The surface the binder covers is a continuous patch of the molybdopterin synthase sulfur carrier subunit from Symbiobacterium thermophilum, combining a basic area, exposed hydrophobic side chains and a glycine-rich C-terminal tail. That tail ends in the glycine pair that carries sulfur for molybdopterin synthesis. The binder is a nanobody, a single antibody domain that makes contact mainly through three loops, CDR1 to CDR3. Every structure here is modelled, and every verdict on binding comes from a computed estimate of the interface, not from a measurement.

Target sequence: MVVKLFGNLRLHGGGSRVEVDLGEGRTVADLLDRLFALHPALRPHVVTPEGDALLPHVNIMLNGRLIRDLQGLQTPVSEQDSVAIFPPSAGG

Starting nanobody sequence: QVQLVESGGGLVQAGGSLRLSCAASGFTSPPDILYWYRQAPGKEREWVAAIDILEGDTEYADSVKGRFTISRDNAKNTVYLQMNSLKPEDTAVYYCYVGQEDEYWGQGTQVTVSA

The predicted pose of the binder on its target:
Amino acid sequence: MVVKLFGNLRLHGGGSRVEVDLGEGRTVADLLDRLFALHPALRPHVVTPEGDALLPHVNIMLNGRLIRDLQGLQTPVSEQDSVAIFPPSAGG
Amino acid sequence: QVQLVESGGGLVQAGGSLRLSCAASGFTSPPDILYWYRQAPGKEREWVAAIDILEGDTEYADSVKGRFTISRDNAKNTVYLQMNSLKPEDTAVYYCYVGQEDEYWGQGTQVTVSA
């Protein structure tokens, strides 16, 4: 599946799009673990050190829906889905 | 001081079009990401679209994909939301939003779509 990276996340993820194999993973949290295995520099810019929450003002969209409006990091995901990650704004 | 000002709302018949503007000022550096949200009467505020101001990449809510287009004019520090094929369900107050250390919301602009 494809994860789209916005803003400065592209610097840490090697580009604007990352192909991620979900494997046996079932949730956005599982997808993120796979993504961070590919690009470890992304982790501190996306999740808390505990990995149980998004950083303030980080947004993740699943097929055009914010995951905070769904089940958060426990939102179900499949290989057919599209995920976009937005960092906090770099301004002011 | 930071300001976000929406404009361009109004009354339009179903099937019609409107273009909303969000003018941003007072940021020490331009925001990277700008979002559009909307809130219909009696409902929670919902996300509509987002733009990466630097790269121009966009993302849309399912309910508006193919009908709405977000864009920007760097010279004017303004982001636009072109809304086509409007439906009564699109009736809401539309807000632009920037999430930095603090949350910045515009005042909102009313869009009303009549049958």

Numbering runs sequentially along each chain, not by an antibody scheme. In the starting model, CDR2 of the binder faces the target's basic area: Asp52 and Glu55 form salt bridges with target Arg10, and Glu59 forms one with target Lys4. Binder Ile33 and Ala50 pack on target Phe86, while framework Trp47 covers target Met61 and Leu66. Binder Tyr35 hydrogen-bonds to target Asn59. CDR1 and CDR3 meet the target's tail, where binder Asp32, Gly99 and Gln100 hydrogen-bond around Ser89 to Gly91. This design is the first incumbent.

Predicted binding to the target after I33R plus G99D is reduced, tentatively. In the incumbent, CDR1 Ile33 packs on target Phe86 and Pro87, and CDR3 Gly99 makes a backbone-to-backbone hydrogen bond with target Ser89. The mutant's contacts cannot be read reliably. Placing a charged arginine against hydrophobic residues may be costly, but the two mutations are not separated. The incumbent stays.

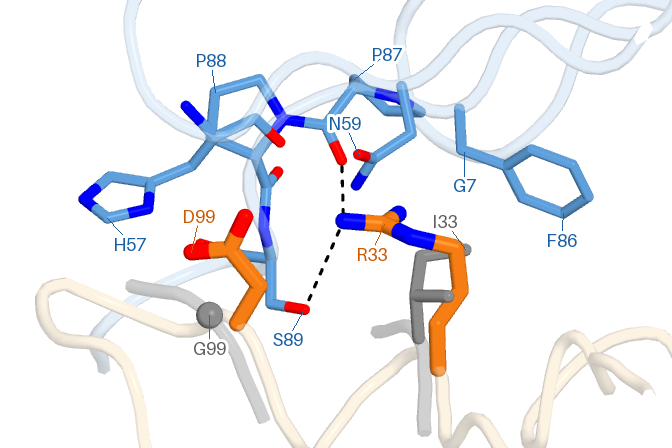
Close-up of I33R and G99D, with the old side chains gray, the new ones orange and target residues Phe86, Pro87 and Ser89 among those in blue. Here and below, any dashes link polar atoms that lie close in one sampled model; the text goes by what most predictions agree on, which may be fewer bonds.

With S29Y and L34M in place, the binder is predicted to outperform the incumbent. Both positions are in CDR1. Ser29 only grazes the target's terminal glycines, whereas Tyr29 packs on target Gly91; residue 34 has no steady target contact before or after. Nearby, Asp32 gains a hydrogen bond to target Ser89. The larger aromatic side chain plausibly helps, though the pair shares the credit. Both mutations are carried forward.

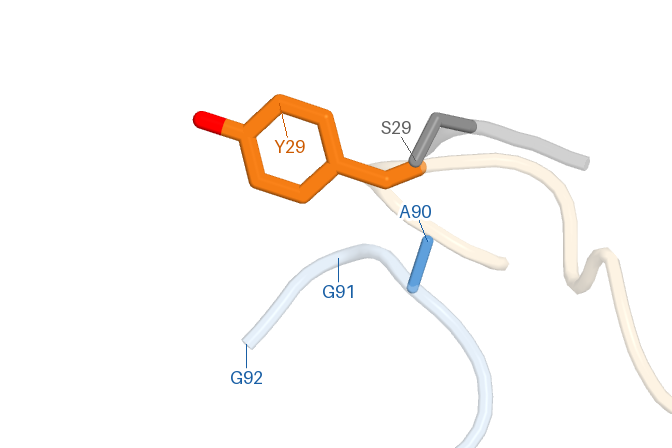
Close-up of S29Y beside target residues Ala90, Gly91 and Gly92.

With Q100E and E101S, the overall complex is predicted to be more loosely bound. Gln100, in CDR3, packs on target Ser89 and its side chain hydrogen-bonds to the backbone of target Ala90. Glu100 keeps only the hydrogen bond from its own backbone to target His57. Residue 101 makes slight contact with His57 either way. The lost contacts at position 100 may matter, but the mutations are tested together. The incumbent is unchanged.

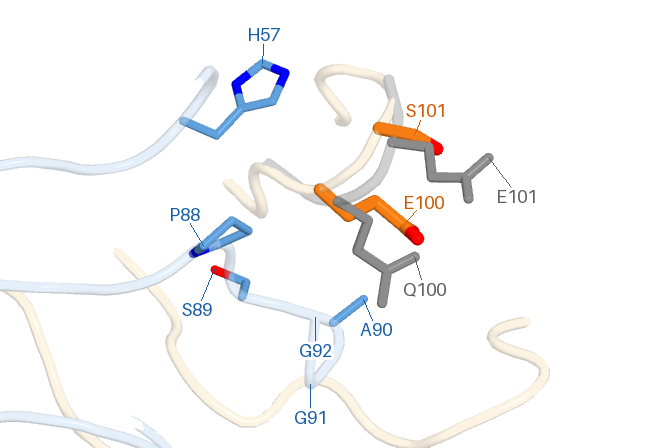
Close-up of Q100E and E101S near target residues His57, Ser89, Ala90 and Gly91.

Predicted binding to the target after G99L is greatly reduced, tentatively. Gly99 of CDR3 pairs backbone to backbone with target Ser89, and the model gives no dependable placement for Leu99. Glycine has no side chain, so leucine's bulk is a likely problem in this close contact. The incumbent keeps Gly99.

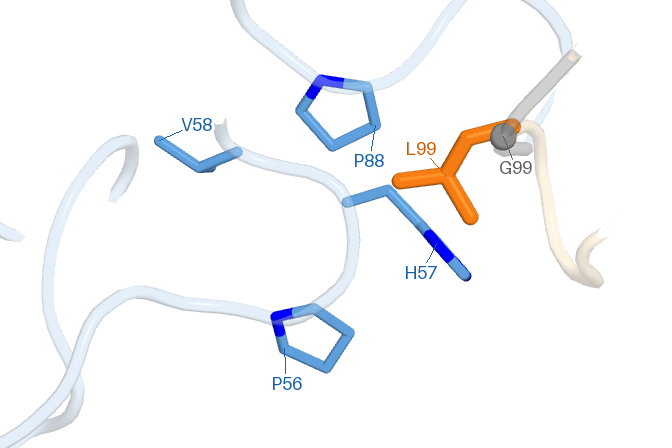
Close-up of G99L, laid onto the earlier design's pose, with target residues Pro56, His57, Val58 and Pro88.

With D32Y in place, the binder is predicted to underperform the incumbent. The side chain of CDR1 Asp32 hydrogen-bonds to target Ser89 and to the backbone of target Ala90. Tyr32 loses both, though its backbone still bonds to Ser89 and its ring packs along Ser89, Ala90 and Gly91. The extra aromatic packing apparently does not repay the lost polar contacts. Asp32 remains.

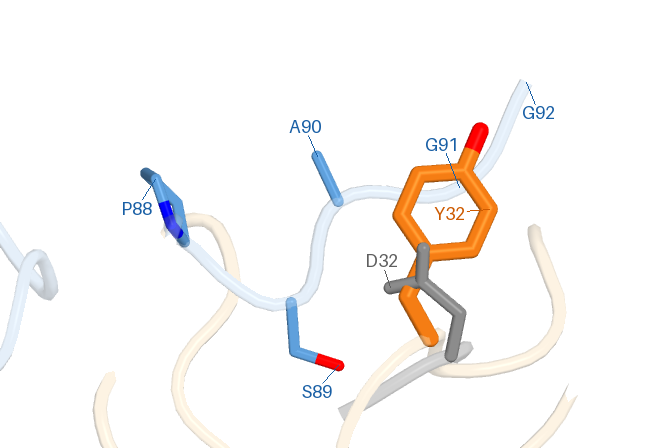
Close-up of D32Y against target residues Pro88, Ser89, Ala90, Gly91 and Gly92.

With P31T and E55M, the overall complex is predicted to be far more loosely bound. Pro31, in CDR1, lightly touches target Ser89 and Ala90; Glu55, in CDR2, packs on target Arg10. Neither replacement has a trustworthy modelled position. Methionine removes a negative charge beside a positive arginine, a plausible cost, but the effect of P31T is not isolated. Neither mutation is kept.

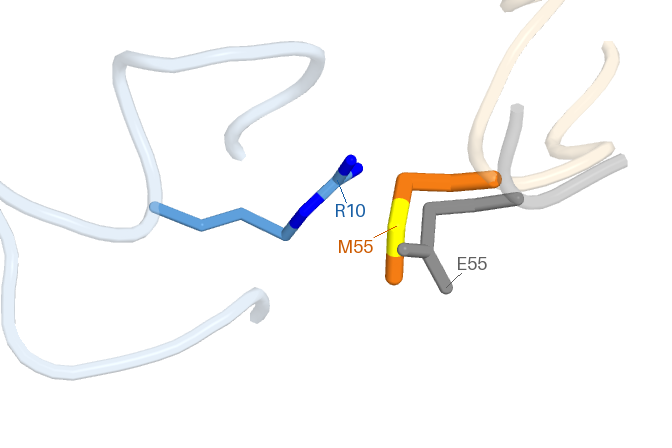
Close-up of E55M, laid onto the earlier design's pose, facing target residue Arg10.

Predicted binding to the target after T58A is greatly improved, tentatively. Thr58 sits in CDR2 and only brushes target Phe6, and Ala58 does the same. The mutation makes the side chain smaller and less polar, but the contacts do not explain so large a gain. Ala58 joins Tyr29 and Met34 in the new incumbent.

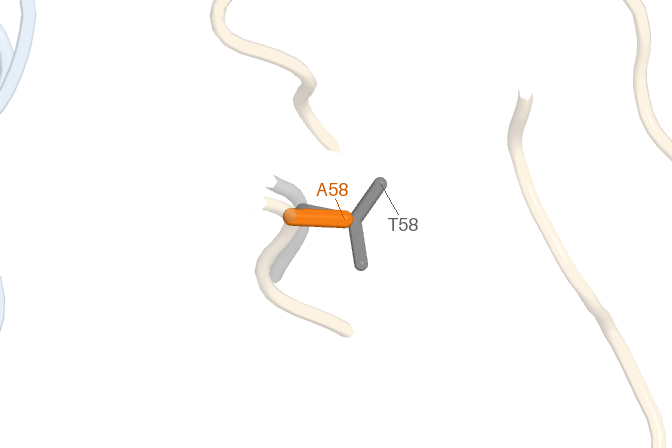
Close-up of T58A, where no target residue is close enough to be drawn.

With Y97G in place, the binder is predicted to fall far short of the incumbent. Tyr97, in CDR3, has only a light contact with target His57, and the mutant's contacts are too uncertain to interpret. Glycine removes the whole aromatic side chain, so the loop may lose support that the contact list does not show. Tyr97 stays.

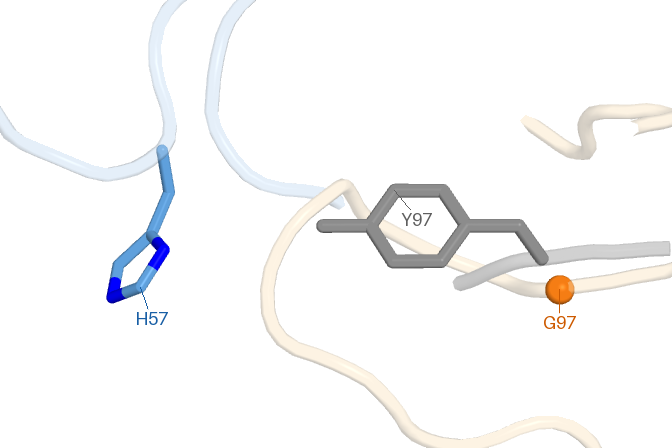
Close-up of Y97G near target residue His57.

With Q100E alone, the overall complex is predicted to be more loosely bound. Glu100 keeps its backbone hydrogen bond to target His57 and still packs on target Ser89, adding Gly91. What disappears is the side-chain hydrogen bond to the backbone of target Ala90. The new negative charge probably suits this spot less well than neutral glutamine. This single mutation is unfavorable without E101S, and the incumbent keeps Gln100.

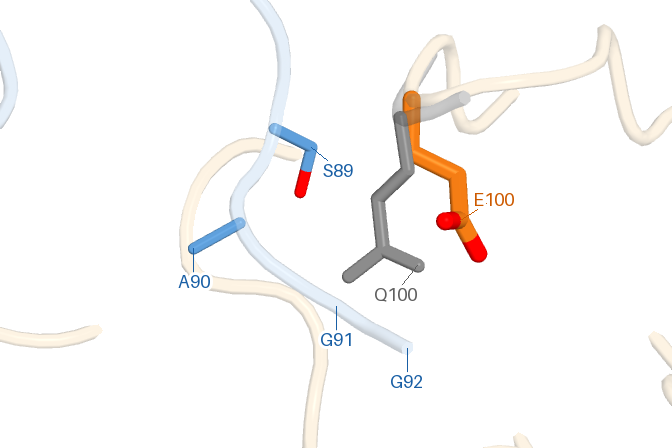
Close-up of Q100E with target residues Ser89, Ala90, Gly91 and Gly92.

Predicted binding to the target after D57Y is greatly reduced, tentatively. CDR2 Asp57 packs on target Phe6 and forms a salt bridge with target Arg10. No reliable contacts can be assigned to Tyr57. Tyrosine is neutral, so it cannot replace the charge pairing, which is a likely part of the loss. Asp57 is retained.

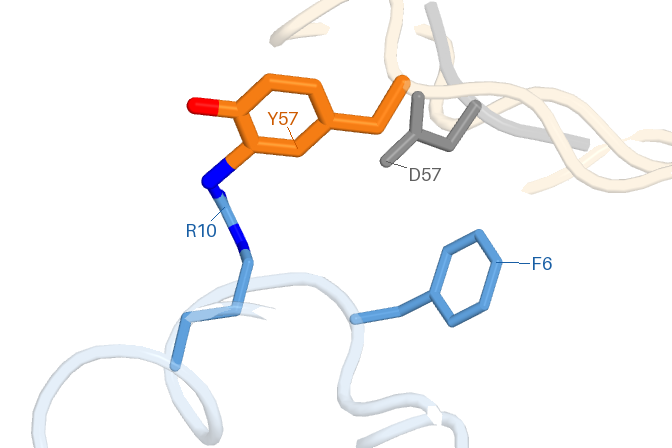
Close-up of D57Y between target residues Phe6 and Arg10.

With Y29F in place, the binder is predicted to match the incumbent. In the current model, CDR1 Tyr29 has no steady target contact, and neither does Phe29. The mutation removes a hydroxyl but keeps the aromatic ring, so that hydroxyl probably contributes little here. With no gain to carry forward, Tyr29 stays.

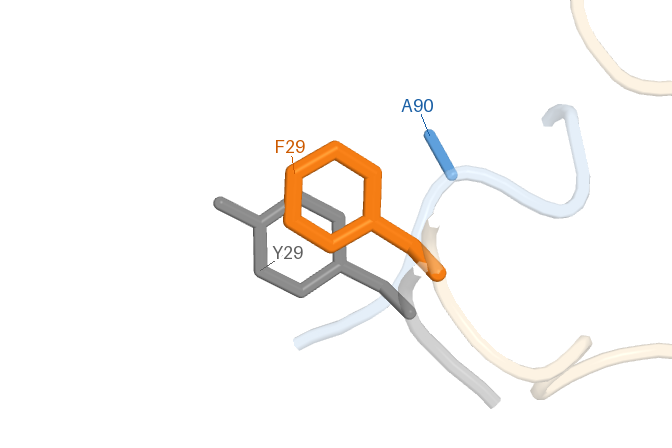
Close-up of Y29F near target residue Ala90.

With A50P, the overall complex is predicted to be far more loosely bound. Ala50, in CDR2, packs its small side chain on target Phe86, while Pro50 cannot be placed with confidence. Proline is larger than alanine, and the added size may fit poorly at this hydrophobic contact. The incumbent keeps Ala50.

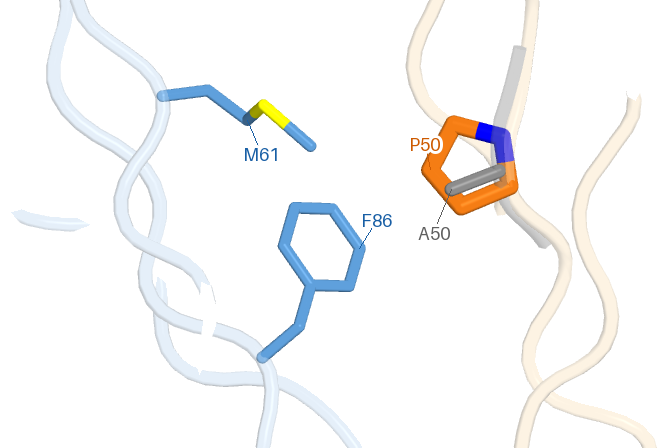
Close-up of A50P beside target residues Met61 and Phe86.

Predicted binding to the target after G99S is greatly reduced, tentatively. The incumbent again has Gly99 paired backbone to backbone with target Ser89, and the mutant offers no clear view of what replaces that contact. Serine is small and polar, unlike leucine, yet it also fares badly. The common feature is an added side chain, which this position seems not to accommodate. Gly99 remains.

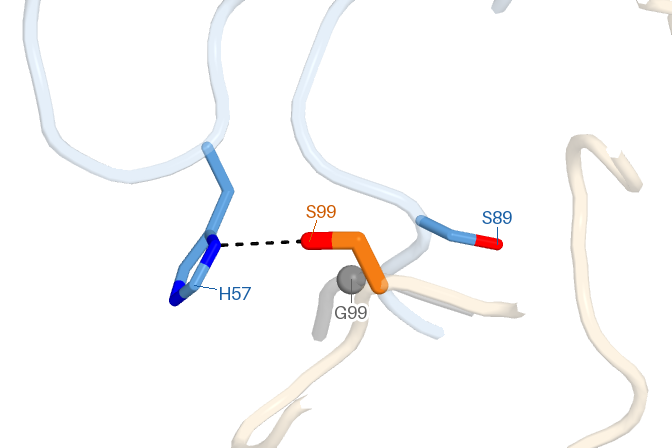
Close-up of G99S near target residues His57 and Ser89.

With I51R in place, the binder is predicted to fall far behind the incumbent. CDR2 Ile51 lightly touches target Phe86; Arg51 has no steady target contact. A backbone-to-backbone hydrogen bond between binder Asp62 and target Gly64 also disappears. Replacing a hydrophobic side chain with a long, charged one probably disturbs this part of the binder. Ile51 stays.

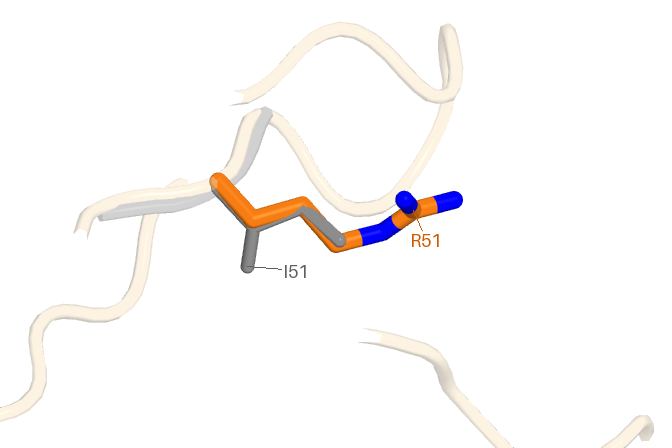
Close-up of I51R, where no target residue is close enough to be drawn.

With E59Q, the overall complex is predicted to be more loosely bound. Both CDR2 side chains pack on target Phe6, Ala84 and Phe86, but only Glu59 forms a salt bridge with target Lys4. Glutamine is similar in size and lacks the charge, so the lost charge pairing is the likely reason. Glu59 is kept.

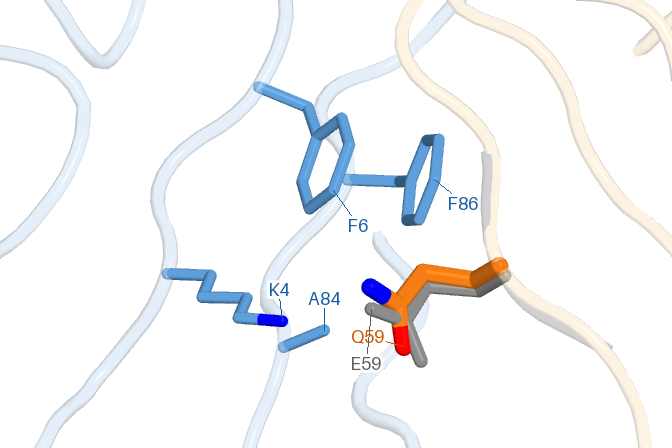
Close-up of E59Q with target residues Lys4, Phe6, Ala84 and Phe86.

Predicted binding to the target after I51G plus D52N is reduced, tentatively. Both residues are in CDR2. Gly51 still lightly touches target Phe86, while Asn52 keeps the side-chain hydrogen bond to the backbone of target Gly7 but loses Asp52's salt bridge with target Arg10. Glu55 also stops packing on Arg10. Loss of negative charge is a plausible contributor, though I51G may share the blame. The incumbent holds.

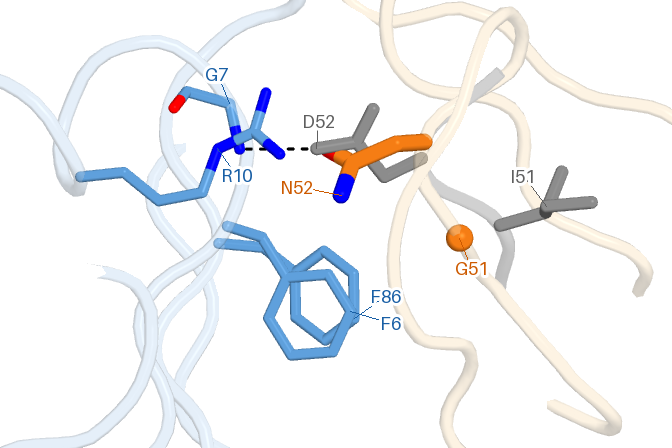
Close-up of I51G and D52N near target residues Phe6, Gly7, Arg10 and Phe86.

With Q100S in place, the binder is predicted to outperform the incumbent. Ser100 keeps the backbone hydrogen bond to target His57, and its side chain exchanges a hydrogen bond to the backbone of target Ala90 for one to the backbone of target Ser89. In CDR1, Phe27 now packs on target Gly91, and Tyr29 forms a backbone-to-backbone hydrogen bond with it. A small, neutral, polar side chain seems to suit this site. Ser100 is carried forward.

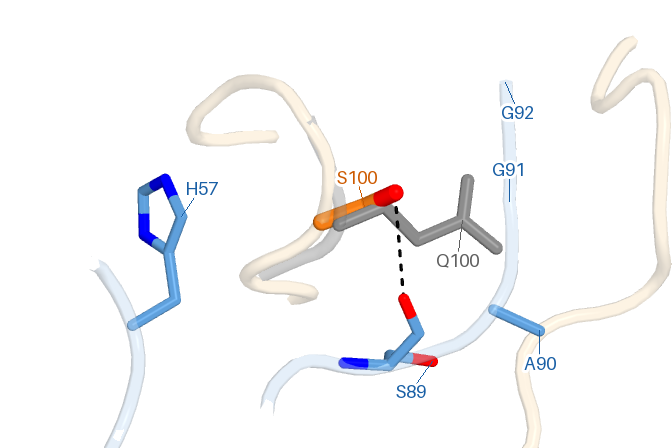
Close-up of Q100S with target residues His57, Ser89, Ala90, Gly91 and Gly92.

The overall best is therefore the starting nanobody with S29Y, L34M, T58A and Q100S, predicted to bind far better than the start.

Final nanobody sequence: QVQLVESGGGLVQAGGSLRLSCAASGFTYPPDIMYWYRQAPGKEREWVAAIDILEGDAEYADSVKGRFTISRDNAKNTVYLQMNSLKPEDTAVYYCYVGSEDEYWGQGTQVTVSA

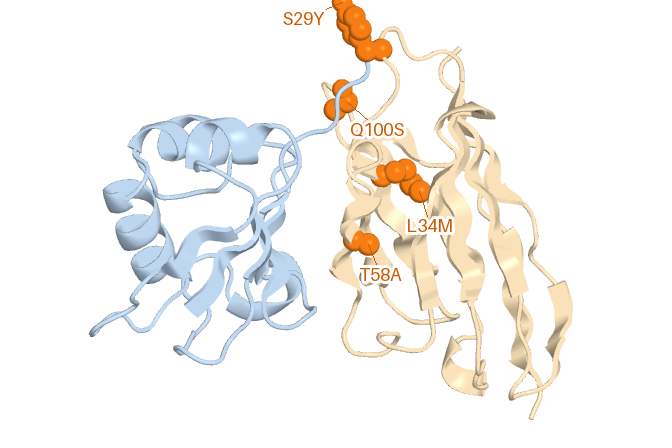
The whole final complex, with the target pale blue, the binder pale orange and the side chains that differ from the start shown as orange spheres.

For this target, the predictions favor a binder with acidic CDR2 side chains facing the basic area. Glu59 is the clearest case, because losing its charge alone weakens the predicted complex; Asp57 also appears important opposite Arg10. Asp52 and Glu55 fit the same pattern, but their replacements were tested only alongside other mutations. Ala50 is best left small against Phe86, and arginine is best avoided at position 51.

At the target's tail, the predictions favor Asp32 for its side-chain hydrogen bonds and Gly99 for its lack of a side chain; leucine and serine both do badly there. Position 100 favors a neutral, polar side chain, with serine ahead of glutamine and glutamate behind both. An aromatic residue at position 29 is acceptable with or without the hydroxyl, although its original benefit is not separated from L34M. Tyr97 is worth keeping despite its slight contact, and Ala58 is favored for reasons the contacts do not reveal. Tyr35, Tyr37 and Trp47 also line the modelled interface, but they were never varied, so their importance remains untested.